Client: The target's only cysteine sits in the binding site, right beside a proline. The target is a PpiC domain-containing protein from Eubacteriales, possibly just one domain of it.

Target sequence: MGKTLEGVKPVTEEEISTYYEENKDRFTKGESVNASHILVDSEEKAKELLEQIQNGEISFEDAARANSSCPSKDNGGNLGEFTRGQMVPEFDQAAFAMNAGEVSGPVKTQFGYHLIKLIEKNEAKVYALDEIKEQIQDMVMKDKQQKAYQSKLNQLKIMYPVDKF

Starting minibinder, 66 residues: SKKKSLSKENKKILKKLWKFMKKIARRILKIIKKYKGLSEKKIKKIYSIIERKMFMFYRYLSRILQ

The predicted pose of the binder on its target:
Amino acid sequence: MGKTLEGVKPVTEEEISTYYEENKDRFTKGESVNASHILVDSEEKAKELLEQIQNGEISFEDAARANSSCPSKDNGGNLGEFTRGQMVPEFDQAAFAMNAGEVSGPVKTQFGYHLIKLIEKNEAKVYALDEIKEQIQDMVMKDKQQKAYQSKLNQLKIMYPVDKF
Amino acid sequence: SKKKSLSKENKKILKKLWKFMKKIARRILKIIKKYKGLSEKKIKKIYSIIERKMFMFYRYLSRILQ
């Protein structure tokens, strides 16, 4: 089938495999954690809160609401999911060394003292081609459609020049 | 290899900026909470994003000021 006569050809298995290998870093997910934190001004306050949490006197989330100086306090201290390098170094190092369900001791940063609750830990993953084949097929089709559009535009410029014999 | 720490004066400047950024973030969240049609789940997501961006910004500034 001719390109200009019949439109965009279907995506082939070879095109999918080539796109995957050439763009593999786009199909890689680094390790991440979902964590909550409490930020207070002193180590003594952080230790006091930690003891209350460990004794069951207050939940981590309620301790965050009552005591944290960060906006996340209104959401129980939850920071959501993040990868390494998104927080300050001391925080990142502590969080990524924890196991899910743990609450840290006081972690000092330039902002004060954090308590960290690790909710979830996600290992680094390279998505296999079979897992994302449909997404790659769509990406390759969009690329082919964009190239076909640009090629058609260029053909129109050739057919309708300013002055043509 | 250990990174050079910030000067005492510059640490004070960053602490003032942090306090100011927290105040602005709370005002933004107040406004966003009035936006009709936002789910509680999406509001919680916005809280987390703003705070992570605040930490990332401080990390960036600390490196520039060294």

Consultant: The structures and outcomes here are all computed, and none is measured. Two binder helices face the target. Mutations always refer to the binder, and the parent is the best design so far.

Client: Does the L29I/K44E candidate hold the target as well as the starting design?

Consultant: Just as well, the predictions say, so the parent stays. L29 grazes target P71 and K44 rests on target N75. The candidate's pose is uncertain, so contacts cannot explain the tie.

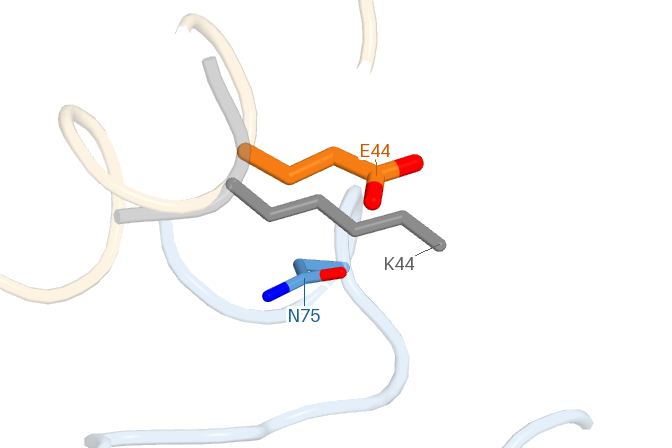
K44E near target N75, with the old side chain gray, the new one orange and target residues blue. Here and below, any dashes link polar atoms that lie close in one sampled model; a bond that most other predictions lack is treated as absent in the text.

Client: Could K15R/K22R/A25E give a tighter hold?

Consultant: No, a looser one is predicted. K22 hydrogen-bonds to target S69, while K15 and A25 skim target Q110 and P71. Glutamate may suit the nonpolar proline ring poorly, but no reliable pose emerges.

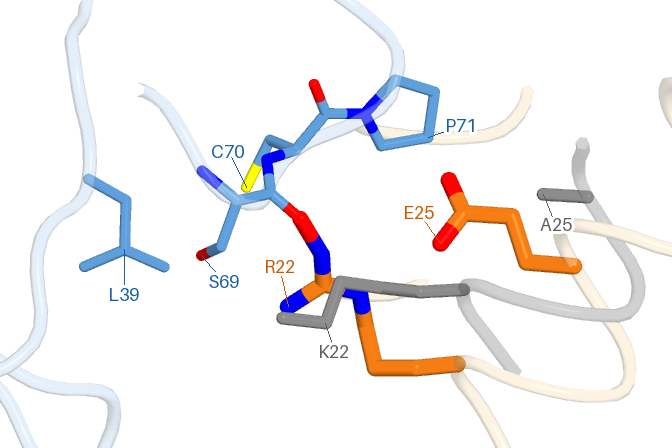
K22R and A25E near target S69, C70 and P71.

Client: Does S48T/M54L raise, lower or preserve binding?

Consultant: It lowers predicted binding. S48 hydrogen-bonds to the target's N78 backbone and touches its L79; M54 brushes target P71. Threonine's extra methyl might crowd that loop, though the new arrangement is unresolved.

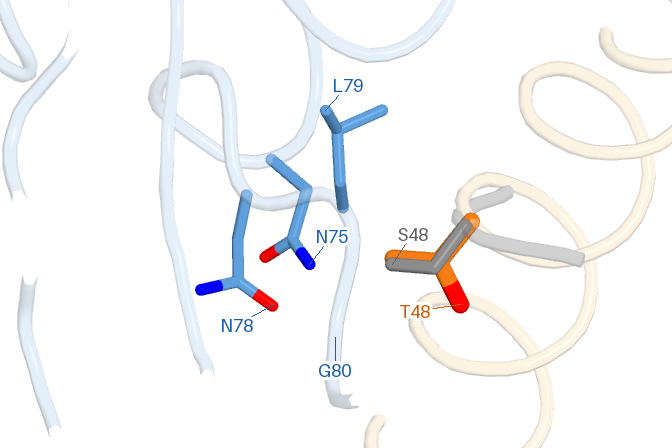
S48T near target N75, N78 and L79.

Client: What's the outcome of E51Y/F55N?

Consultant: A predicted reduction, without a dependable pose. E51 hydrogen-bonds to target H37 and S72, and F55 nestles among target H37, M87, F111 and H114. Small, polar asparagine probably cannot replace that ring, and tyrosine may not fit at 51.

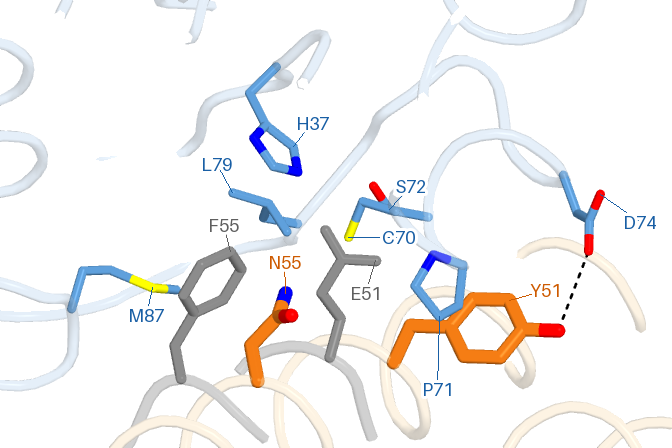
E51Y and F55N near target H37, S72 and M87.

Client: How does Y47R/F55R compare with the parent?

Consultant: It probably underperforms, and the model cannot place it confidently. Y47's contact with target D74 might suit arginine, but F55R would bring charge into a largely nonpolar patch.

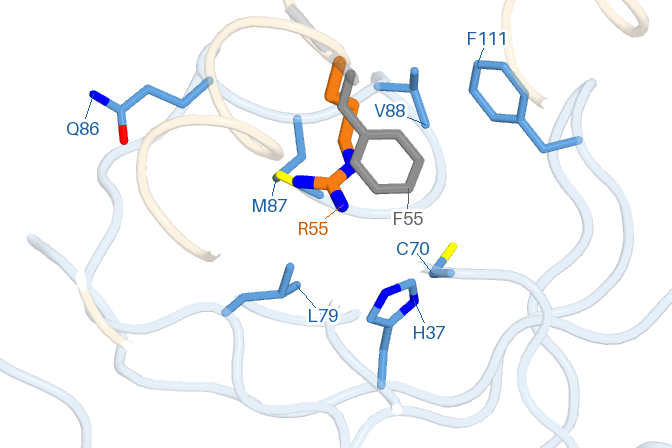
F55R, laid onto the parent's pose, near target H37, M87 and F111.

Client: Does L29A/R52I/F55L hold on as well as before?

Consultant: Less well, in prediction, with no settled pose. Position 29 shrinks beside target P71, and isoleucine lacks the polar group available to R52, which bonds to the target's L79 backbone. Even nonpolar leucine may fill F55's place poorly, though the effects are inseparable.

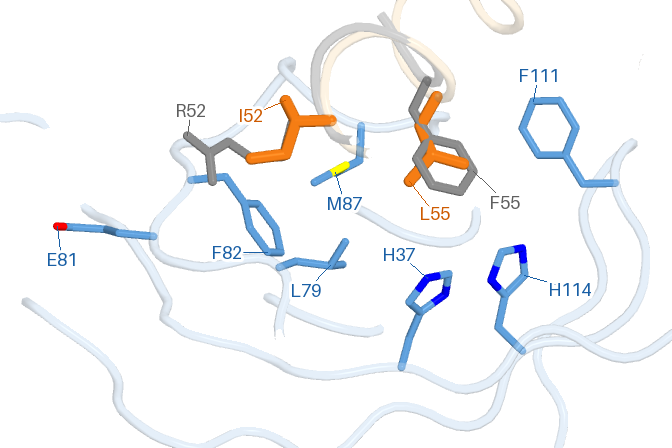
F55L and R52I near target L79, F82 and F111.

Client: Could K44G/Y47A tighten the hold?

Consultant: Yes, the modelled hold is far tighter, and this becomes the parent. K44 and Y47 lie against target N75 and D74; G44 only grazes them, and A47 meets target P71. Binder A25 and E51 also pack against that proline, and binder K33 gains a salt bridge to target D74. Despite some lost contacts, removing bulk seems to let both helices settle around the proline.

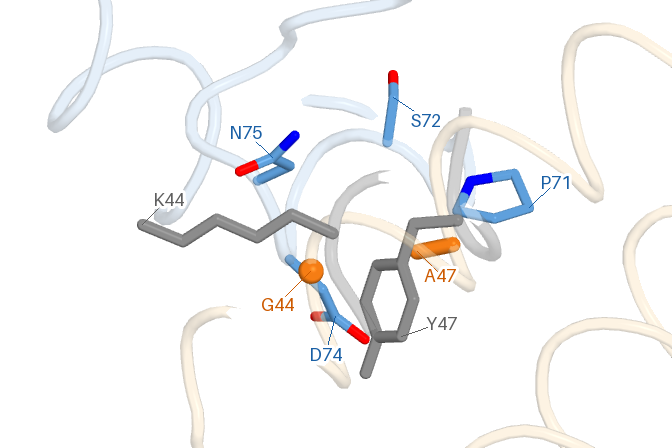
Y47A and K44G near target P71, D74 and N75.

Client: Does K15F/A25Y/E51Y raise, lower or preserve binding?

Consultant: It sharply lowers predicted binding, leaving the pose in doubt. K15 is peripheral, by target Q110, but A25 and E51 both press on target P71, where two tyrosines probably lack room.

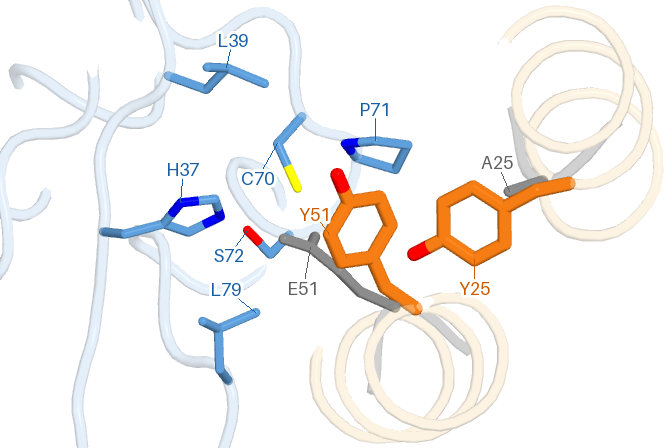
E51Y and A25Y near target H37, P71 and S72.

Client: What comes of K22Q/G44K?

Consultant: A large predicted reduction, with no trustworthy pose. K22's hydrogen bond to target S69 is at stake, and lysine returns bulk beside target D74 and N75, perhaps blocking a close approach.

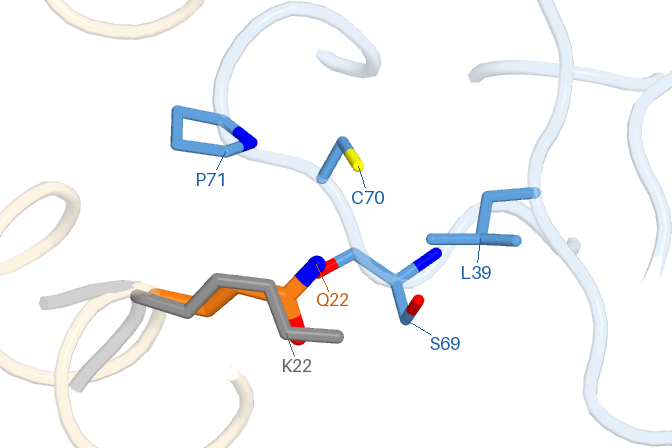
K22Q near target S69, C70 and P71.

Client: How does L29V/E51Q/R52H measure up?

Consultant: It probably falls far short. L29 packs against target P71, E51 bonds to target H37 and S72, and R52 reaches target L79 and M87. Two side chains shorten and glutamine changes the hydrogen bonding, but the uncertain pose identifies no culprit.

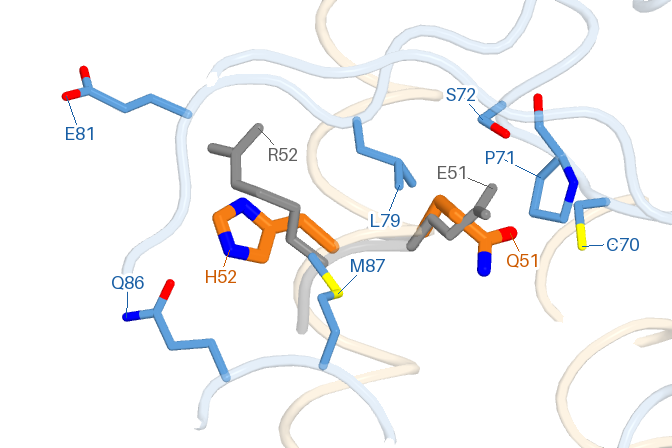
E51Q and R52H near target S72, L79 and M87.

Client: Does R26Q/G44R keep the parent's hold?

Consultant: No, it is predicted to hold far less well. Neither residue at 26 makes a steady contact. R44 leans on target D74 and N75, more contact than glycine makes, yet binder A25 leaves target P71. I infer that arginine props the binder away.

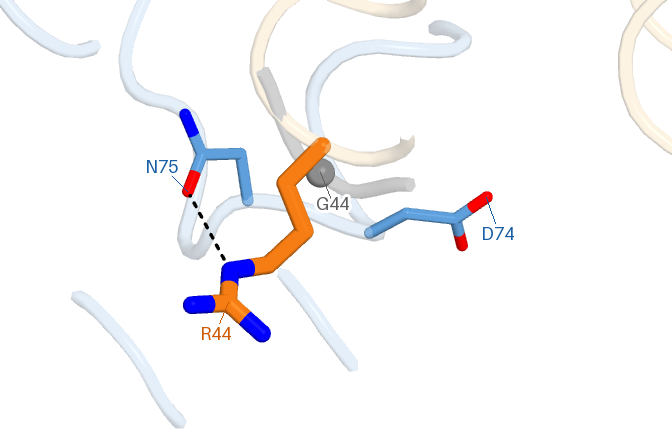
G44R near target D74 and N75.

Client: Could A47E/E51A give a firmer grip?

Consultant: No, the computed grip is much looser. Position 47 trades target P71 for target D74, placing two negative charges together. A51 still touches target S72 but loses glutamate's hydrogen bonds. Both changes could hurt, and extra packing by binder F55 does not compensate.

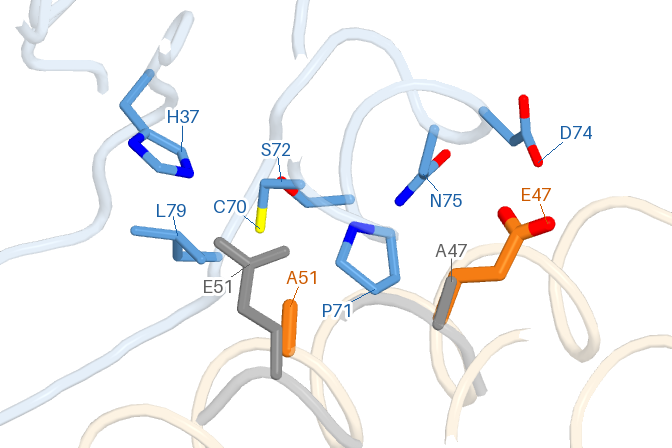
E51A and A47E near target P71, S72 and D74.

Client: Does A25K/E51R/F55Y raise, lower or preserve binding?

Consultant: It greatly lowers predicted binding, with no clear pose. Long positive side chains replace two residues touching target P71, and F55 gains a hydroxyl beside nonpolar target M87, V88 and F111. Crowding is plausible.

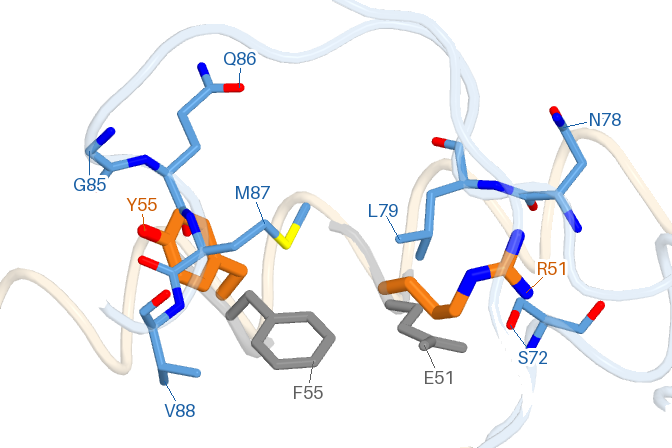
F55Y and E51R, laid onto the parent's pose, near target S72, M87 and V88.

Client: What's the outcome of K42I/Y58L?

Consultant: A predicted improvement, making this the parent. Position 42 has no steady contact either way. Y58 touches target V88, Q110 and F111 and hydrogen-bonds to that glutamine; L58 keeps only F111. Binder W18 gains target L39 and C70, so a smaller neighbor may let it seat better.

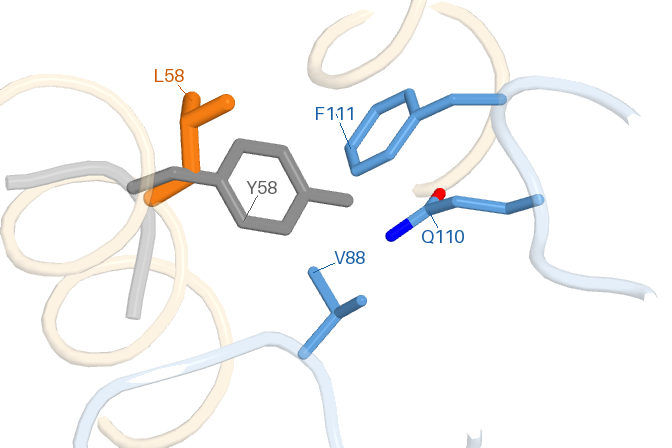
Y58L near target V88, Q110 and F111.

Client: How does K22A/R26D/E51S compare?

Consultant: It probably outperforms the parent, and replaces it. Position 22 swaps a hydrogen bond to target S69 for packing on target P71. R26 only skims the target near its positive K73, whereas D26 forms a salt bridge with it. S51 gives up target H37 but keeps a bond to the target's S72 backbone. Snugger fit and matched charge may share the credit.

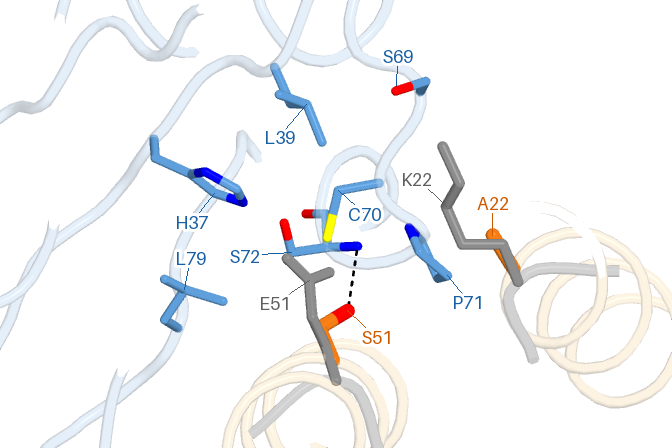
E51S and K22A near target S69, P71 and S72.

Client: Does A22V/D26L/R59H hold on as well?

Consultant: Yes, about equally in prediction, so the parent stays. V22 still meets target P71, and L26 joins it, giving up the salt bridge. H59 keeps arginine's bond to the target's G85 backbone, loses the one to M87, and packs against target M87, V88 and P89. New packing may offset lost polar contacts.

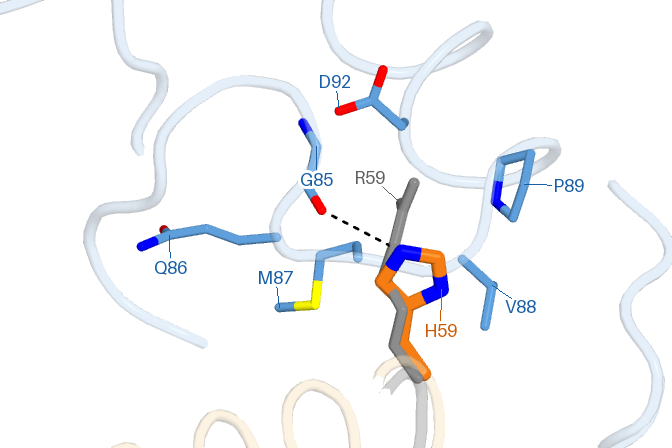
R59H near target G85, M87, V88 and P89.

Client: Could G44S/S51M/K53L tighten the hold?

Consultant: No, a far looser hold is expected, with no convincing pose. K53 has no steady contact, but G44's backbone bonds to target N75 and S51 bonds to target S72. Enlarging either may spoil that close fit.

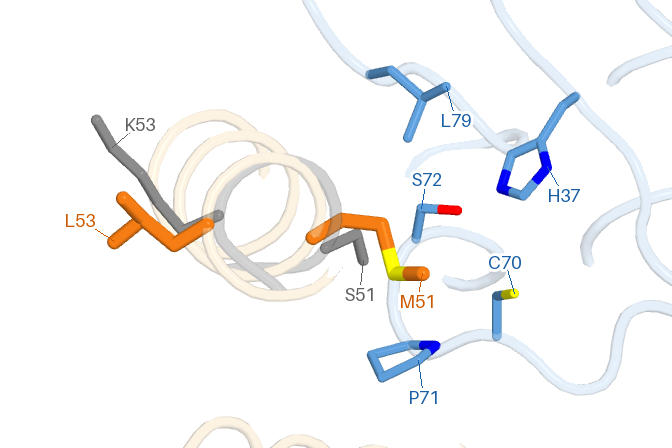
S51M and K53L with target H37, P71 and S72.

Client: Does R52F/L58Y/R59K raise, lower or preserve binding?

Consultant: It lowers predicted binding. F52 exchanges a bond to the target's L79 backbone for packing on target F82, Q86 and M87. Y58 bonds to target Q110 as binder L14 leaves it, and K59 keeps arginine's backbone bonds. The lost bond or restored tyrosine may be responsible.

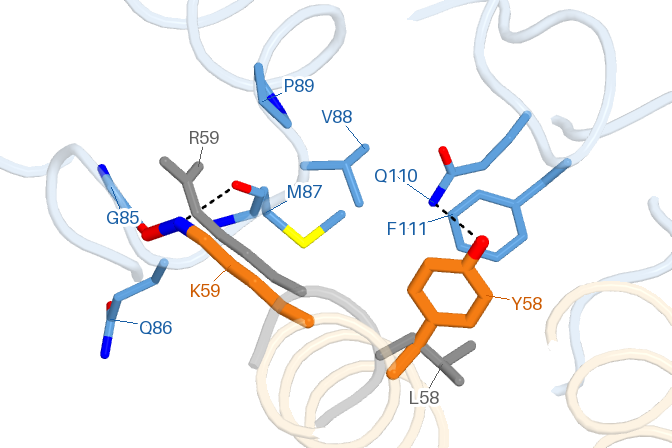
R59K and L58Y near target G85, M87, Q110 and F111.

Client: Which design comes out best, and what does this target want?

Consultant: The best carries K22A/R26D/K42I/K44G/Y47A/E51S/Y58L. It is predicted to bind far better than the start, with a confident interface.

Final sequence: SKKKSLSKENKKILKKLWKFMAKIADRILKIIKKYKGLSEKIIGKIASIISRKMFMFLRYLSRILQ

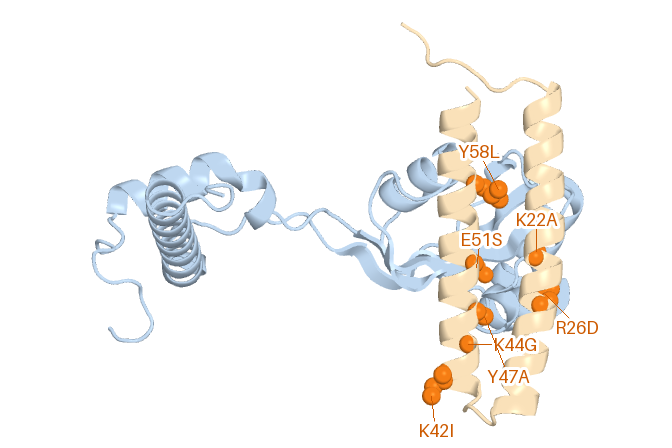
The final complex, with the target pale blue, the binder pale orange and side chains that differ from the start as orange spheres.

Consultant: The predictions favor a nonpolar core, with binder W18, F55 and L58 around target F111 and F55 also meeting target H37, M87 and H114. Along the target's P71 to N75 stretch they favor small binder residues: alanine at 22, 25 and 47, glycine at 44 and serine at 51. Binder S48, S51, R52 and R59 supply hydrogen bonds to the target's backbone. D26 complements target K73, though a candidate with L26, V22 and H59 does about as well.

The predictions disfavor bulk at binder 25, 44 and 51, negative charge at 47 beside target D74, and replacing F55 or R52. Every candidate combines mutations, so these preferences for individual positions remain inferences.